Student: What are we starting from, and how does the binder sit?
The target is a serine/threonine protein kinase from Thermoactinomycetaceae: MNSDAIESQLRQIDFHSNPRTELVTVKWIPPVFRVIGLGTDAVVVQHPDLPDRVFKVFASDRLHKKQAEATVYKRLGNSPYFARLLGEGENYLMISYEQGPTLYECLEQGIVIPEQVIQDVEAARAYARARGLNPRDIHLKNVLLQDGRAKVIDVSEYMKPGDDGRWDYLVEGYRSYYDLIKGKKIPAWLMELVKKNYYMHGPGEISVAEFARRFLQLIGLSKRD
The starting minibinder, with 63 residues, is: MKYYVQYTNDDKQLIEITKKEFLQQVKTMGGKRKKDKNKIYYERSLSSYGSSKRFYISYIVKK

Predicted structure:
């Protein structure tokens, strides 16, 4: 393995940020990389010679966000709950590649989400708070199921103040209603419909019980066969 | 034949790549996903970081 060759290939990645919260615009990513994801500030790629890690490469005008995220990882240290910072360059972070389905994928595929996952994310939040961070933006797409345990990914927002309540809302739904949908495949269109109904009614306009009852009626019609 | 990558679902931004580069990417994605009249392509939905929008990447061969 030649780290100078990988560095040279990383420098060939050509993309730029866009205003507000728009996704980056990619001009070129060397095909040796597997594209893992895109964000508003960065692209995430994997090199085949380093299957245990990814490179989060930041736009040139977003290096302050790279530094903030690096600070988050350094405060988290070696933890069982989060990915690990394995290195950094001028415009990238090298982060452990965490495998396993997201909780969103678990719902789509009918994979059971054990209660231990809820407990692990709560422990992860407490762990981050103990280190002066503000765990936030935790949702179905950035919590992984790994061998019955949770792994929280994408800590980019933890330097921001406040609590967004997103995980607490999901826990409320899990504790109240998950047993009724456990093991059932929930198609993506239904997941999006539920999300839209939540936004249209807002928190407090409809009880969790009432929302879940409507949701369960809908999933009874989304039979997989 | 010509080979391309597209990082969005926007047909106006095809970027030409070599056959070797195309085959390398198709190999790591696994299998053929779609065929249309004068093109064969592989398409993968990506999760976005920090946005609810979905992103697509396609590897395309055309005449």
């Amino acid at each position: 393995m030649n780290s100078d060759a990988i560095e040279s290939q990383l420098r060939q990645i050509d993309f730029h940020s866009n205003p507000r919260t728009e996704l980056v615009t990619v001009k070129w990513i060397p095909p040796v990389f597997r594209v893992i994801g895109l964000g508003t500030d960065a692209v995430v790629v994997q090199h085949p010679d380093l299957p245990d890690r990814v490179f989060k490469v930041f736009a040139s005008d977003r290096l302050h966000k790279k530094q903030a995220e690096a600070t988050v990882y350094k405060r988290l240290g070696n933890s069982p709950y989060f990915a690990r910072l394995l290195g950094e360059g001028e415009n990238y972070l090298m982060i452990s590649y965490e495998q396993g389905p997201t909780l969103y994928e678990c719902l789509e595929q009918g994979i059971v989400i054990p209660e231990q996952v809820i407990q692990d994310v709560e422990a992860a939040r407490a762990y981050a708070r103990a280190r002066g961070l503000n765990p936030r933006d935790i949702h179905l797409k950035n919590v992984l199921l790994q061998d019955g345990r949770a792994k929280v990914i994408d800590v980019s927002e933890y330097m921001k103040p406040g609590d967004d309540g997103r995980w607490d809302y999901l826990v409320e739904g899990y504790r109240s209603y998950y047993d009724l949908i456990k093991g059932k495949k929930i198609p993506a269109w239904l997941m999006e419909l539920v999300k839209k109904n939540y936004y249209m009614h807002g928190p407090g306009e409809i009880s969790v019980a009432e929302f879940a009852r409507r949701f369960l009626q809908l999933i009874g019609l989304s039979k997989r066969d | 034949m010509k080979y391309y990558v597209q990082y969005t679902n926007d047909d106006k931004q095809l970027i030409e790549i070599t056959k070797k580069e195309f085959l390398q990417q198709v190999k790591t994605m696994g299998g053929k996903r779609k065929k249309d009249k004068n093109k064969i392509y592989y398409e993968r939905s990506l999760s976005s970081y920090g946005s609810s929008k979905r992103f697509y990447i396609s590897y395309i061969v055309k005449k």

Tutor: The prediction cannot place it on the kinase with any certainty. Nothing here is measured in a lab: the structures are computed, and each effect is judged by a prediction model's interface score.

Student: The first step mutates the binder's isoleucine 15 to threonine and glutamine 25 to tyrosine. What happens?

Tutor: The result is far superior by the score and becomes the best design so far. Tyr25, on the first helix, hydrogen-bonds to the backbone of target Ile29 and rests against Pro31, as suits a ring with a polar tip. Thr15, in a loop, only grazes target Lys27. Tyrosine looks the likelier contributor, but neither mutation is tested alone.

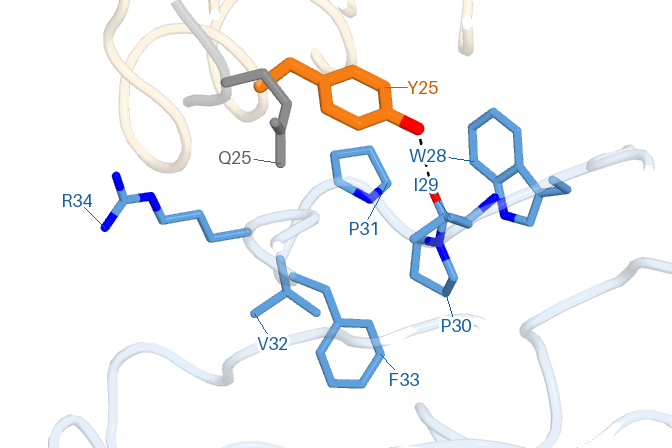
Glutamine 25 to tyrosine beside target Ile29 and Pro31, with the old side chain gray, the new one orange and target residues blue. Only one of the repeated predictions is pictured each time, with dashes for its possible hydrogen bonds; some don't hold up in repeat predictions, and the text doesn't count them.

Student: Next, methionine 29 to asparagine and phenylalanine 55 to tyrosine?

Tutor: By the score this is far superior, and both carry forward. On the helix, Met29 lies against target Arg34 and Val35. Asn29 keeps the Arg34 contact and hydrogen-bonds to the backbone of Phe33 and Val35, so its amide plausibly satisfies exposed backbone groups. Strand position 55 touches target Leu23 with either ring.

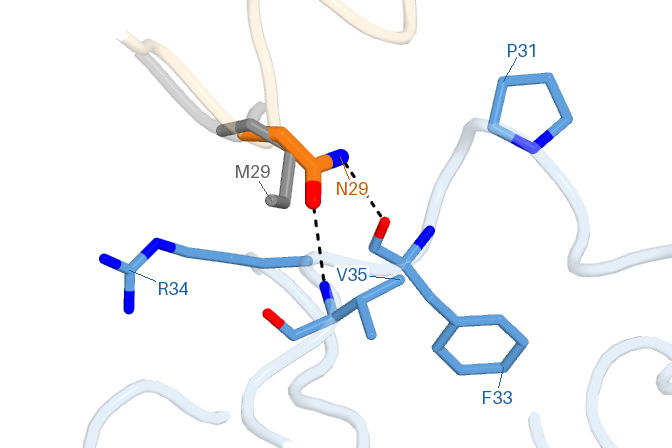
Methionine 29 to asparagine near target Phe33, Arg34 and Val35.

Student: What about tyrosine 49 to phenylalanine with serine 52 to glycine?

Tutor: The score is about level, so neither is kept. Either ring at loop position 49 covers target Gly37, Leu38, Gly39 and Val44, suggesting the hydroxyl is dispensable. Ser52 has a backbone hydrogen bond to target Lys141, which Gly52 merely brushes.

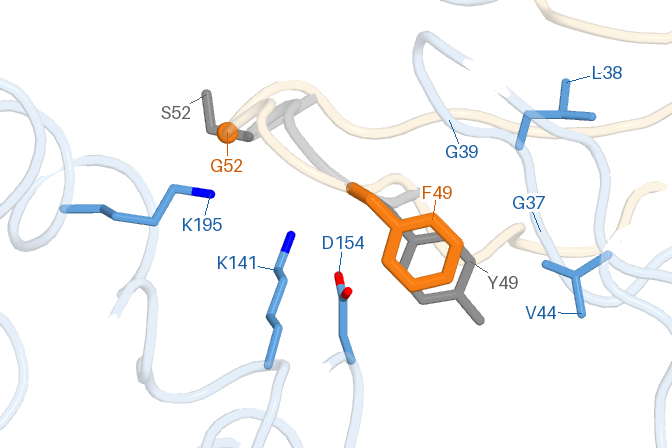
Tyrosine 49 to phenylalanine and serine 52 to glycine, with target Leu38, Val44 and Lys141.

Student: And glutamate 21 to aspartate, glycine 50 to serine and valine 61 to isoleucine?

Tutor: These make no real difference to the score and are dropped. Helix position 21 still touches target Trp28 and Pro31, loop position 50 remains marginal, and strand position 61 has no lasting contact. Binder Tyr49 loses its contact with target Gly37 and its backbone bond to Leu38.

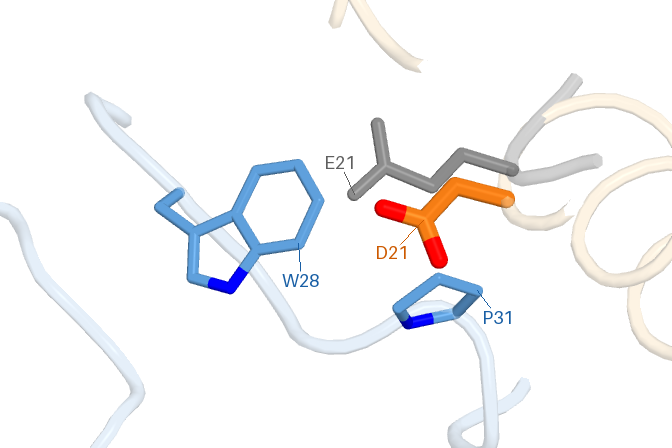
Glutamate 21 to aspartate beside target Trp28 and Pro31.

Student: Step five combines tyrosine 49 to phenylalanine, glycine 50 to serine and serine 52 to glycine. How does it fare?

Tutor: It is superior by the score and becomes the best design so far. Ser50 now hydrogen-bonds to target Thr40, including its backbone, and Phe49 additionally reaches Ala42 and Lys56. Gly52 retains the backbone bond to target Lys141. Only Ser50 separates this from step three, so it helps here. Since step four shows no gain with it, it probably depends on its neighbours.

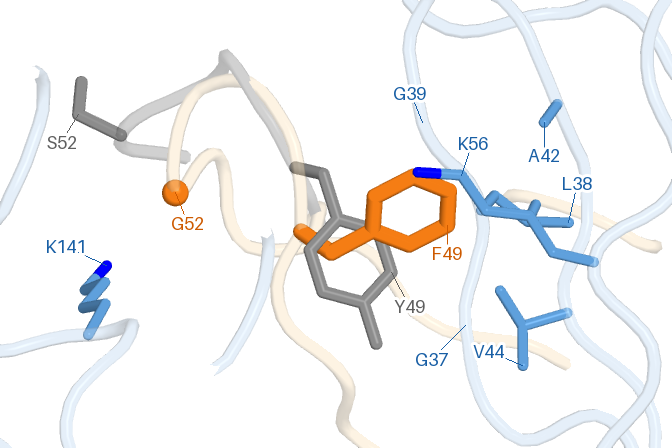
Tyrosine 49 to phenylalanine and serine 52 to glycine, with target Ala42, Val44, Lys56 and Lys141.

Student: What comes of serine 48 to arginine and tyrosine 55 to tryptophan?

Tutor: That pair is inferior by the score and is discarded. In the best design so far, strand residues Ser48 and Tyr55 both hydrogen-bond to the backbone of target Leu38. Those bonds vanish and the binder shifts, with Arg48 reaching target Tyr97, Glu98 and Gly100, and Trp55 keeping only Leu23. The new contacts apparently do not repay the loss.

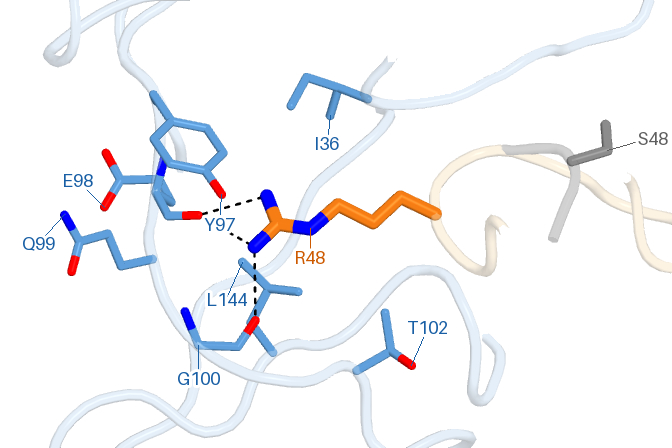
Serine 48 to arginine near target Tyr97, Glu98 and Gly100, with the old binder laid onto the new pose.

Student: How about phenylalanine 49 to serine and arginine 54 to tyrosine?

Tutor: The score rates it far inferior, so we keep neither. Serine is too small to cover the target patch around Leu38 and Val44, and position 49 leaves it. Strand residue Arg54 forms a salt bridge with target Glu108, which uncharged tyrosine cannot. Either loss could matter.

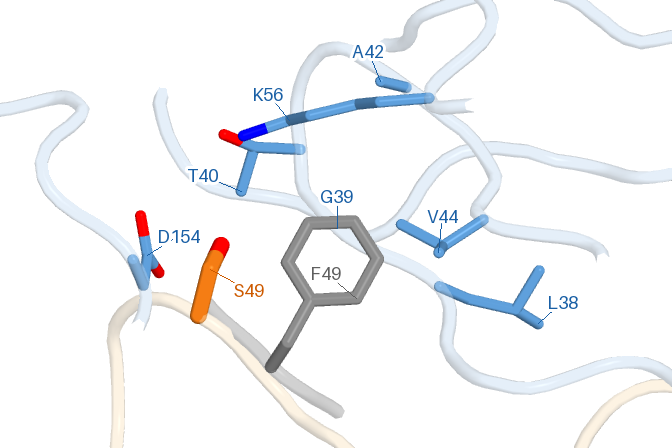
Phenylalanine 49 to serine near target Leu38, Val44 and Lys56.

Student: Then tyrosine 7 to histidine, glutamate 21 to glutamine and tyrosine 25 to phenylalanine?

Tutor: It roughly ties by the score and is not adopted. In its loop, His7 copies tyrosine, touching target Val26, Trp28 and Ile29 and bonding to the Ile29 backbone. Gln21 loosens its contacts. Phe25 gives up its hydrogen bond but lies against target Trp28, Pro30 and Pro31. Binder Arg54 also loses its salt bridge, so that seems dispensable.

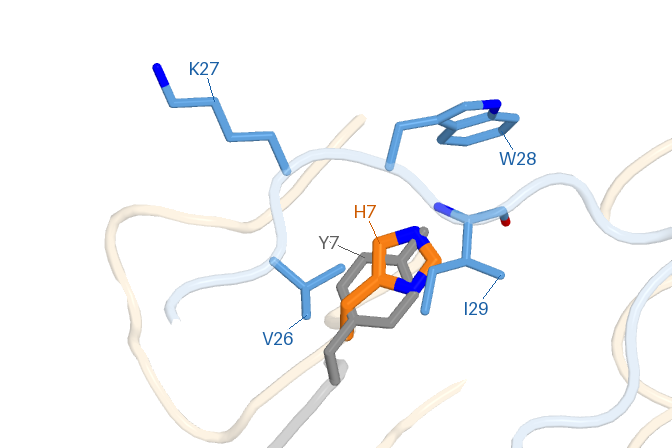
Tyrosine 7 to histidine beside target Val26, Trp28 and Ile29.

Student: What of tyrosine 7 to leucine with glutamine 24 to tryptophan?

Tutor: This is inferior by the score and set aside. Leu7 keeps the packing but cannot hydrogen-bond through its side chain to target Ile29. On the helix, Trp24 adds target Val32 to its Pro31 contact, while binder Glu21 leaves Pro31. Set beside histidine, leucine suggests that position 7 benefits from a polar group, though Trp24 may share the blame.

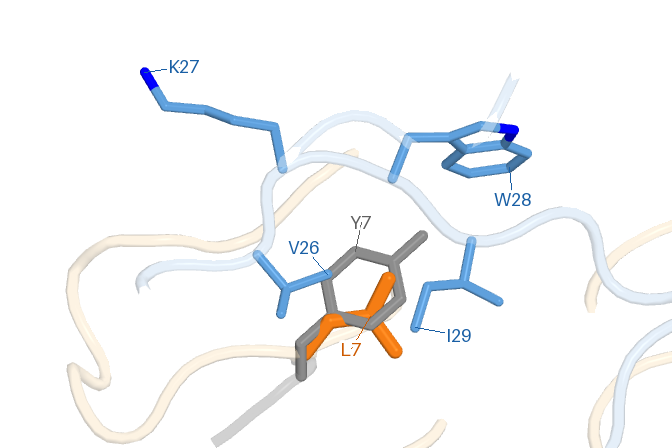
Tyrosine 7 to leucine beside target Val26, Trp28 and Ile29.

Student: Step ten is serine 50 to tyrosine and isoleucine 57 to proline. What is the result?

Tutor: Far inferior by the score, and not retained. The binder moves, and Tyr50 trades the bonds to target Thr40 for a glancing contact with Asp154. Ile57 rests on target Val35, a contact Pro57 loses. Tyrosine may be too bulky for the loop, and proline, lacking a backbone NH, often disrupts strands.

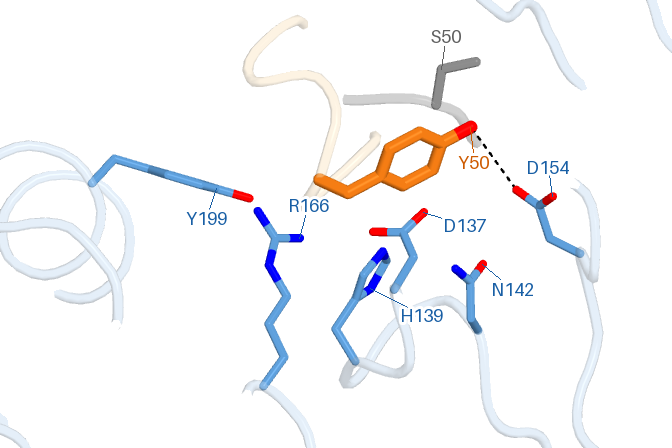
Serine 50 to tyrosine near target Asp154, with the old binder laid onto the new pose.

Student: And tyrosine 25 to phenylalanine, serine 50 to threonine and tyrosine 55 to valine?

Tutor: The trio scores as inferior and is dropped. Phe25 again lacks the bond to target Ile29. Thr50 leaves target Thr40 for Leu23, little Val55 loses Leu38, and binder Phe49 slips off Gly37 and Leu38. Since step eight tolerates Phe25, the disturbance around target Leu38 is the likelier cause.

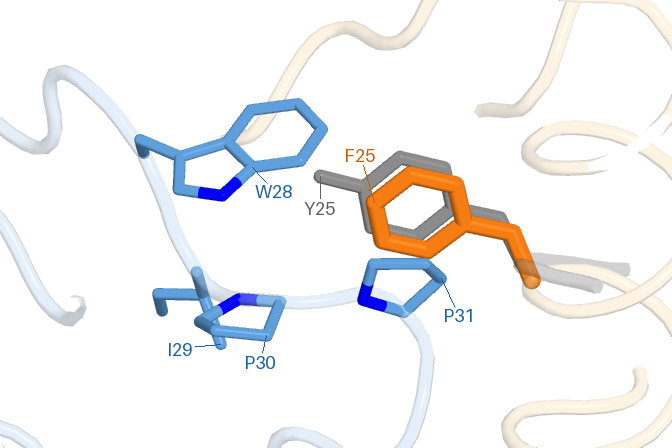
Tyrosine 25 to phenylalanine near target Trp28, Ile29 and Pro31.

Student: What about glutamate 21 to arginine and phenylalanine 49 to tyrosine?

Tutor: By the score it is far inferior, so neither stays. Arg21 still touches target Trp28 and Pro31, but Tyr49 holds only Val44, and binder Ser50 leaves target Gly39. Tyrosine and phenylalanine fare alike in step three, so the hydroxyl may be awkward only in the remodelled loop. The charge reversal at 21 could also be responsible.

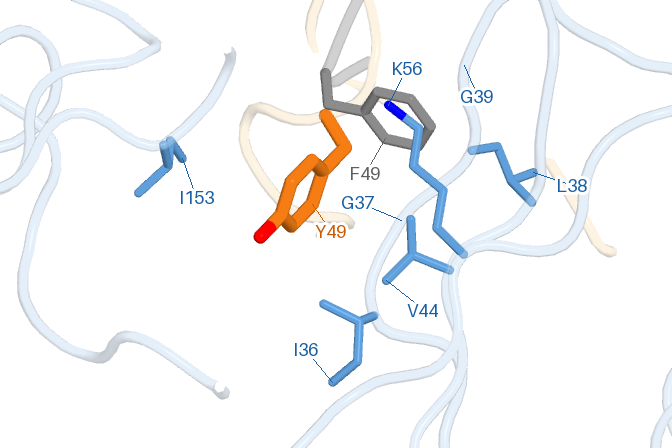
Phenylalanine 49 to tyrosine near target Leu38, Val44 and Lys56.

Student: Next, threonine 8 to isoleucine with tyrosine 25 to phenylalanine?

Tutor: This comes out far inferior by the score and is discarded. Loop position 8 only skims the target with either side chain, and Phe25 again swaps its hydrogen bond for contact with target Trp28. Elsewhere, binder Ser50 loses a bond to target Thr40. Step eight makes Ile8 the stronger suspect, but its own contacts do not explain the drop.

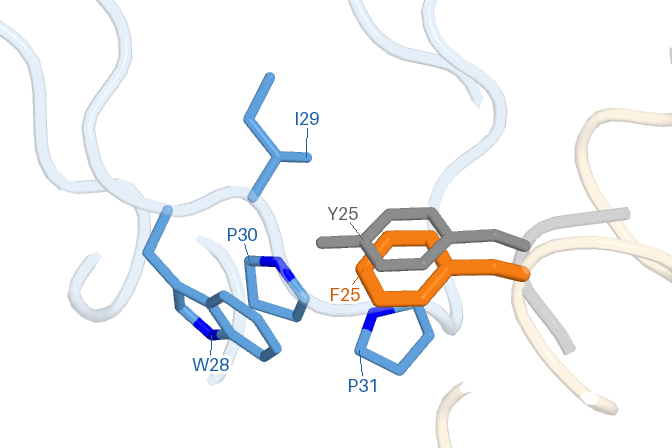
Tyrosine 25 to phenylalanine beside target Trp28, Pro30 and Pro31.

Student: How do tyrosine 7 to isoleucine, asparagine 29 to aspartate and serine 50 to threonine do?

Tutor: They are far inferior by the score, and none is kept. Ile7 loses target Trp28 and the Ile29 bond. Asp29 loses the backbone bonds to target Phe33 and Val35, perhaps because its carboxylate cannot donate hydrogen bonds as an amide does. Thr50 touches target Gly39 but again misses Thr40. Their shares cannot be separated.

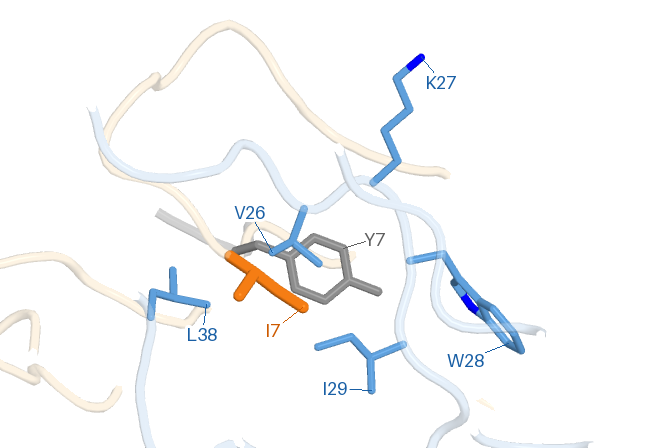
Tyrosine 7 to isoleucine near target Val26, Trp28 and Ile29.

Student: And glutamate 21 to lysine, arginine 44 to phenylalanine and serine 48 to glycine?

Tutor: The score puts this far inferior, so it is dropped. Lys21 keeps target Trp28 and Pro31. However, strand residue Arg44 bonds to the backbone of target Val35 and Ser48 to that of Leu38, and their replacements do neither. The binder shifts. Removing the like-charge pairing of binder Arg44 with target Arg34 is apparently not enough to compensate.

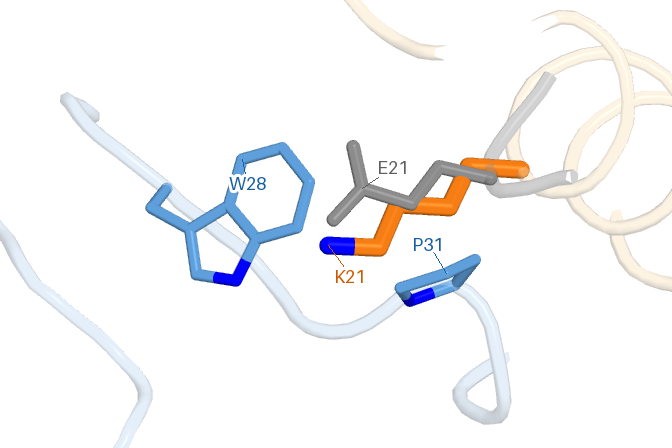
Glutamate 21 to lysine beside target Trp28 and Pro31.

Student: What happens with tyrosine 25 to methionine and arginine 44 to tyrosine?

Tutor: It is inferior by the score and not carried forward. Met25 touches target Trp28 and Pro31 without the Ile29 bond. Tyr44 preserves the backbone bond to target Val35 and removes the like-charge pairing. Losing the ring at 25 may be the cost, but the contacts leave that unsettled.

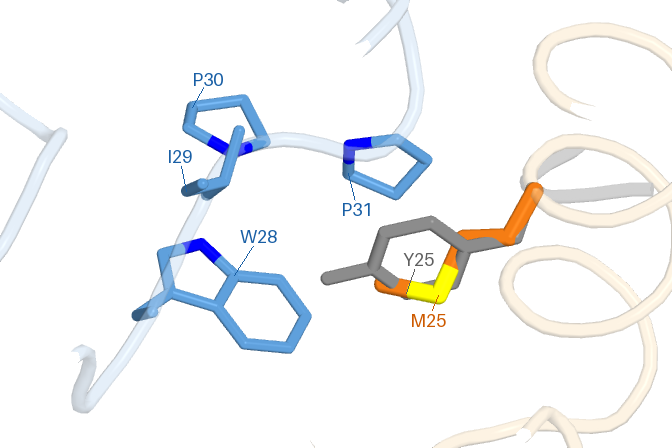
Tyrosine 25 to methionine near target Trp28, Ile29 and Pro31.

Student: Which design is best overall?

Tutor: The one from step five, far superior to the start by the score and with a confidently predicted interface. It carries Thr15, Tyr25, Asn29, Phe49, Ser50, Gly52 and Tyr55.
Its sequence is: MKYYVQYTNDDKQLTEITKKEFLQYVKTNGGKRKKDKNKIYYERSLSSFSSGKRYYISYIVKK

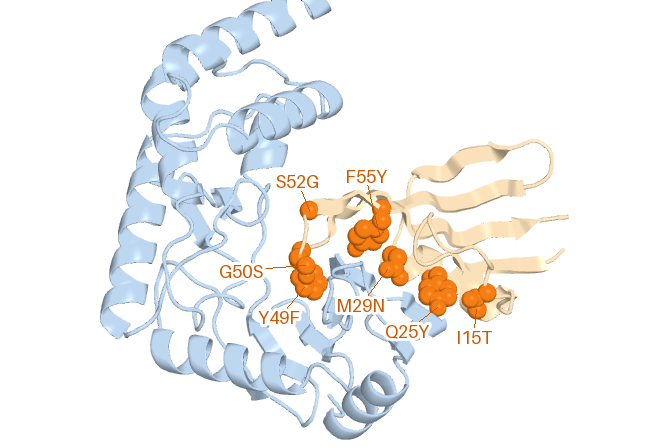
The final complex, with the target pale blue, the binder pale orange and side chains that differ from the start as orange spheres.

Student: So what does this target want from a binder?

Tutor: The predictions favor following the target from Val26 to Thr40, covering its nonpolar surfaces while hydrogen-bonding to its backbone. Near target Trp28 to Pro31, they favor a polar ring at binder position 7 and an aromatic at 25. Along target Phe33 to Val35, they favor Asn29's amide, a backbone-bonding side chain at 44 and nonpolar Ile57. Around target Leu38 to Thr40, they favor Phe49 within a loop of small residues, Ser48, Ser50 and Gly52, supported by Tyr55.

Designs fare worse with aliphatic residues at 7, positive charge at 21, aspartate at 29, serine at 49, larger side chains at 48 or 50, or proline at 57. Each of those arrives with other mutations, so treat them as things to avoid provisionally. Above all, the predictions favor preserving the backbone hydrogen bonds and the fit of the loop around binder Phe49.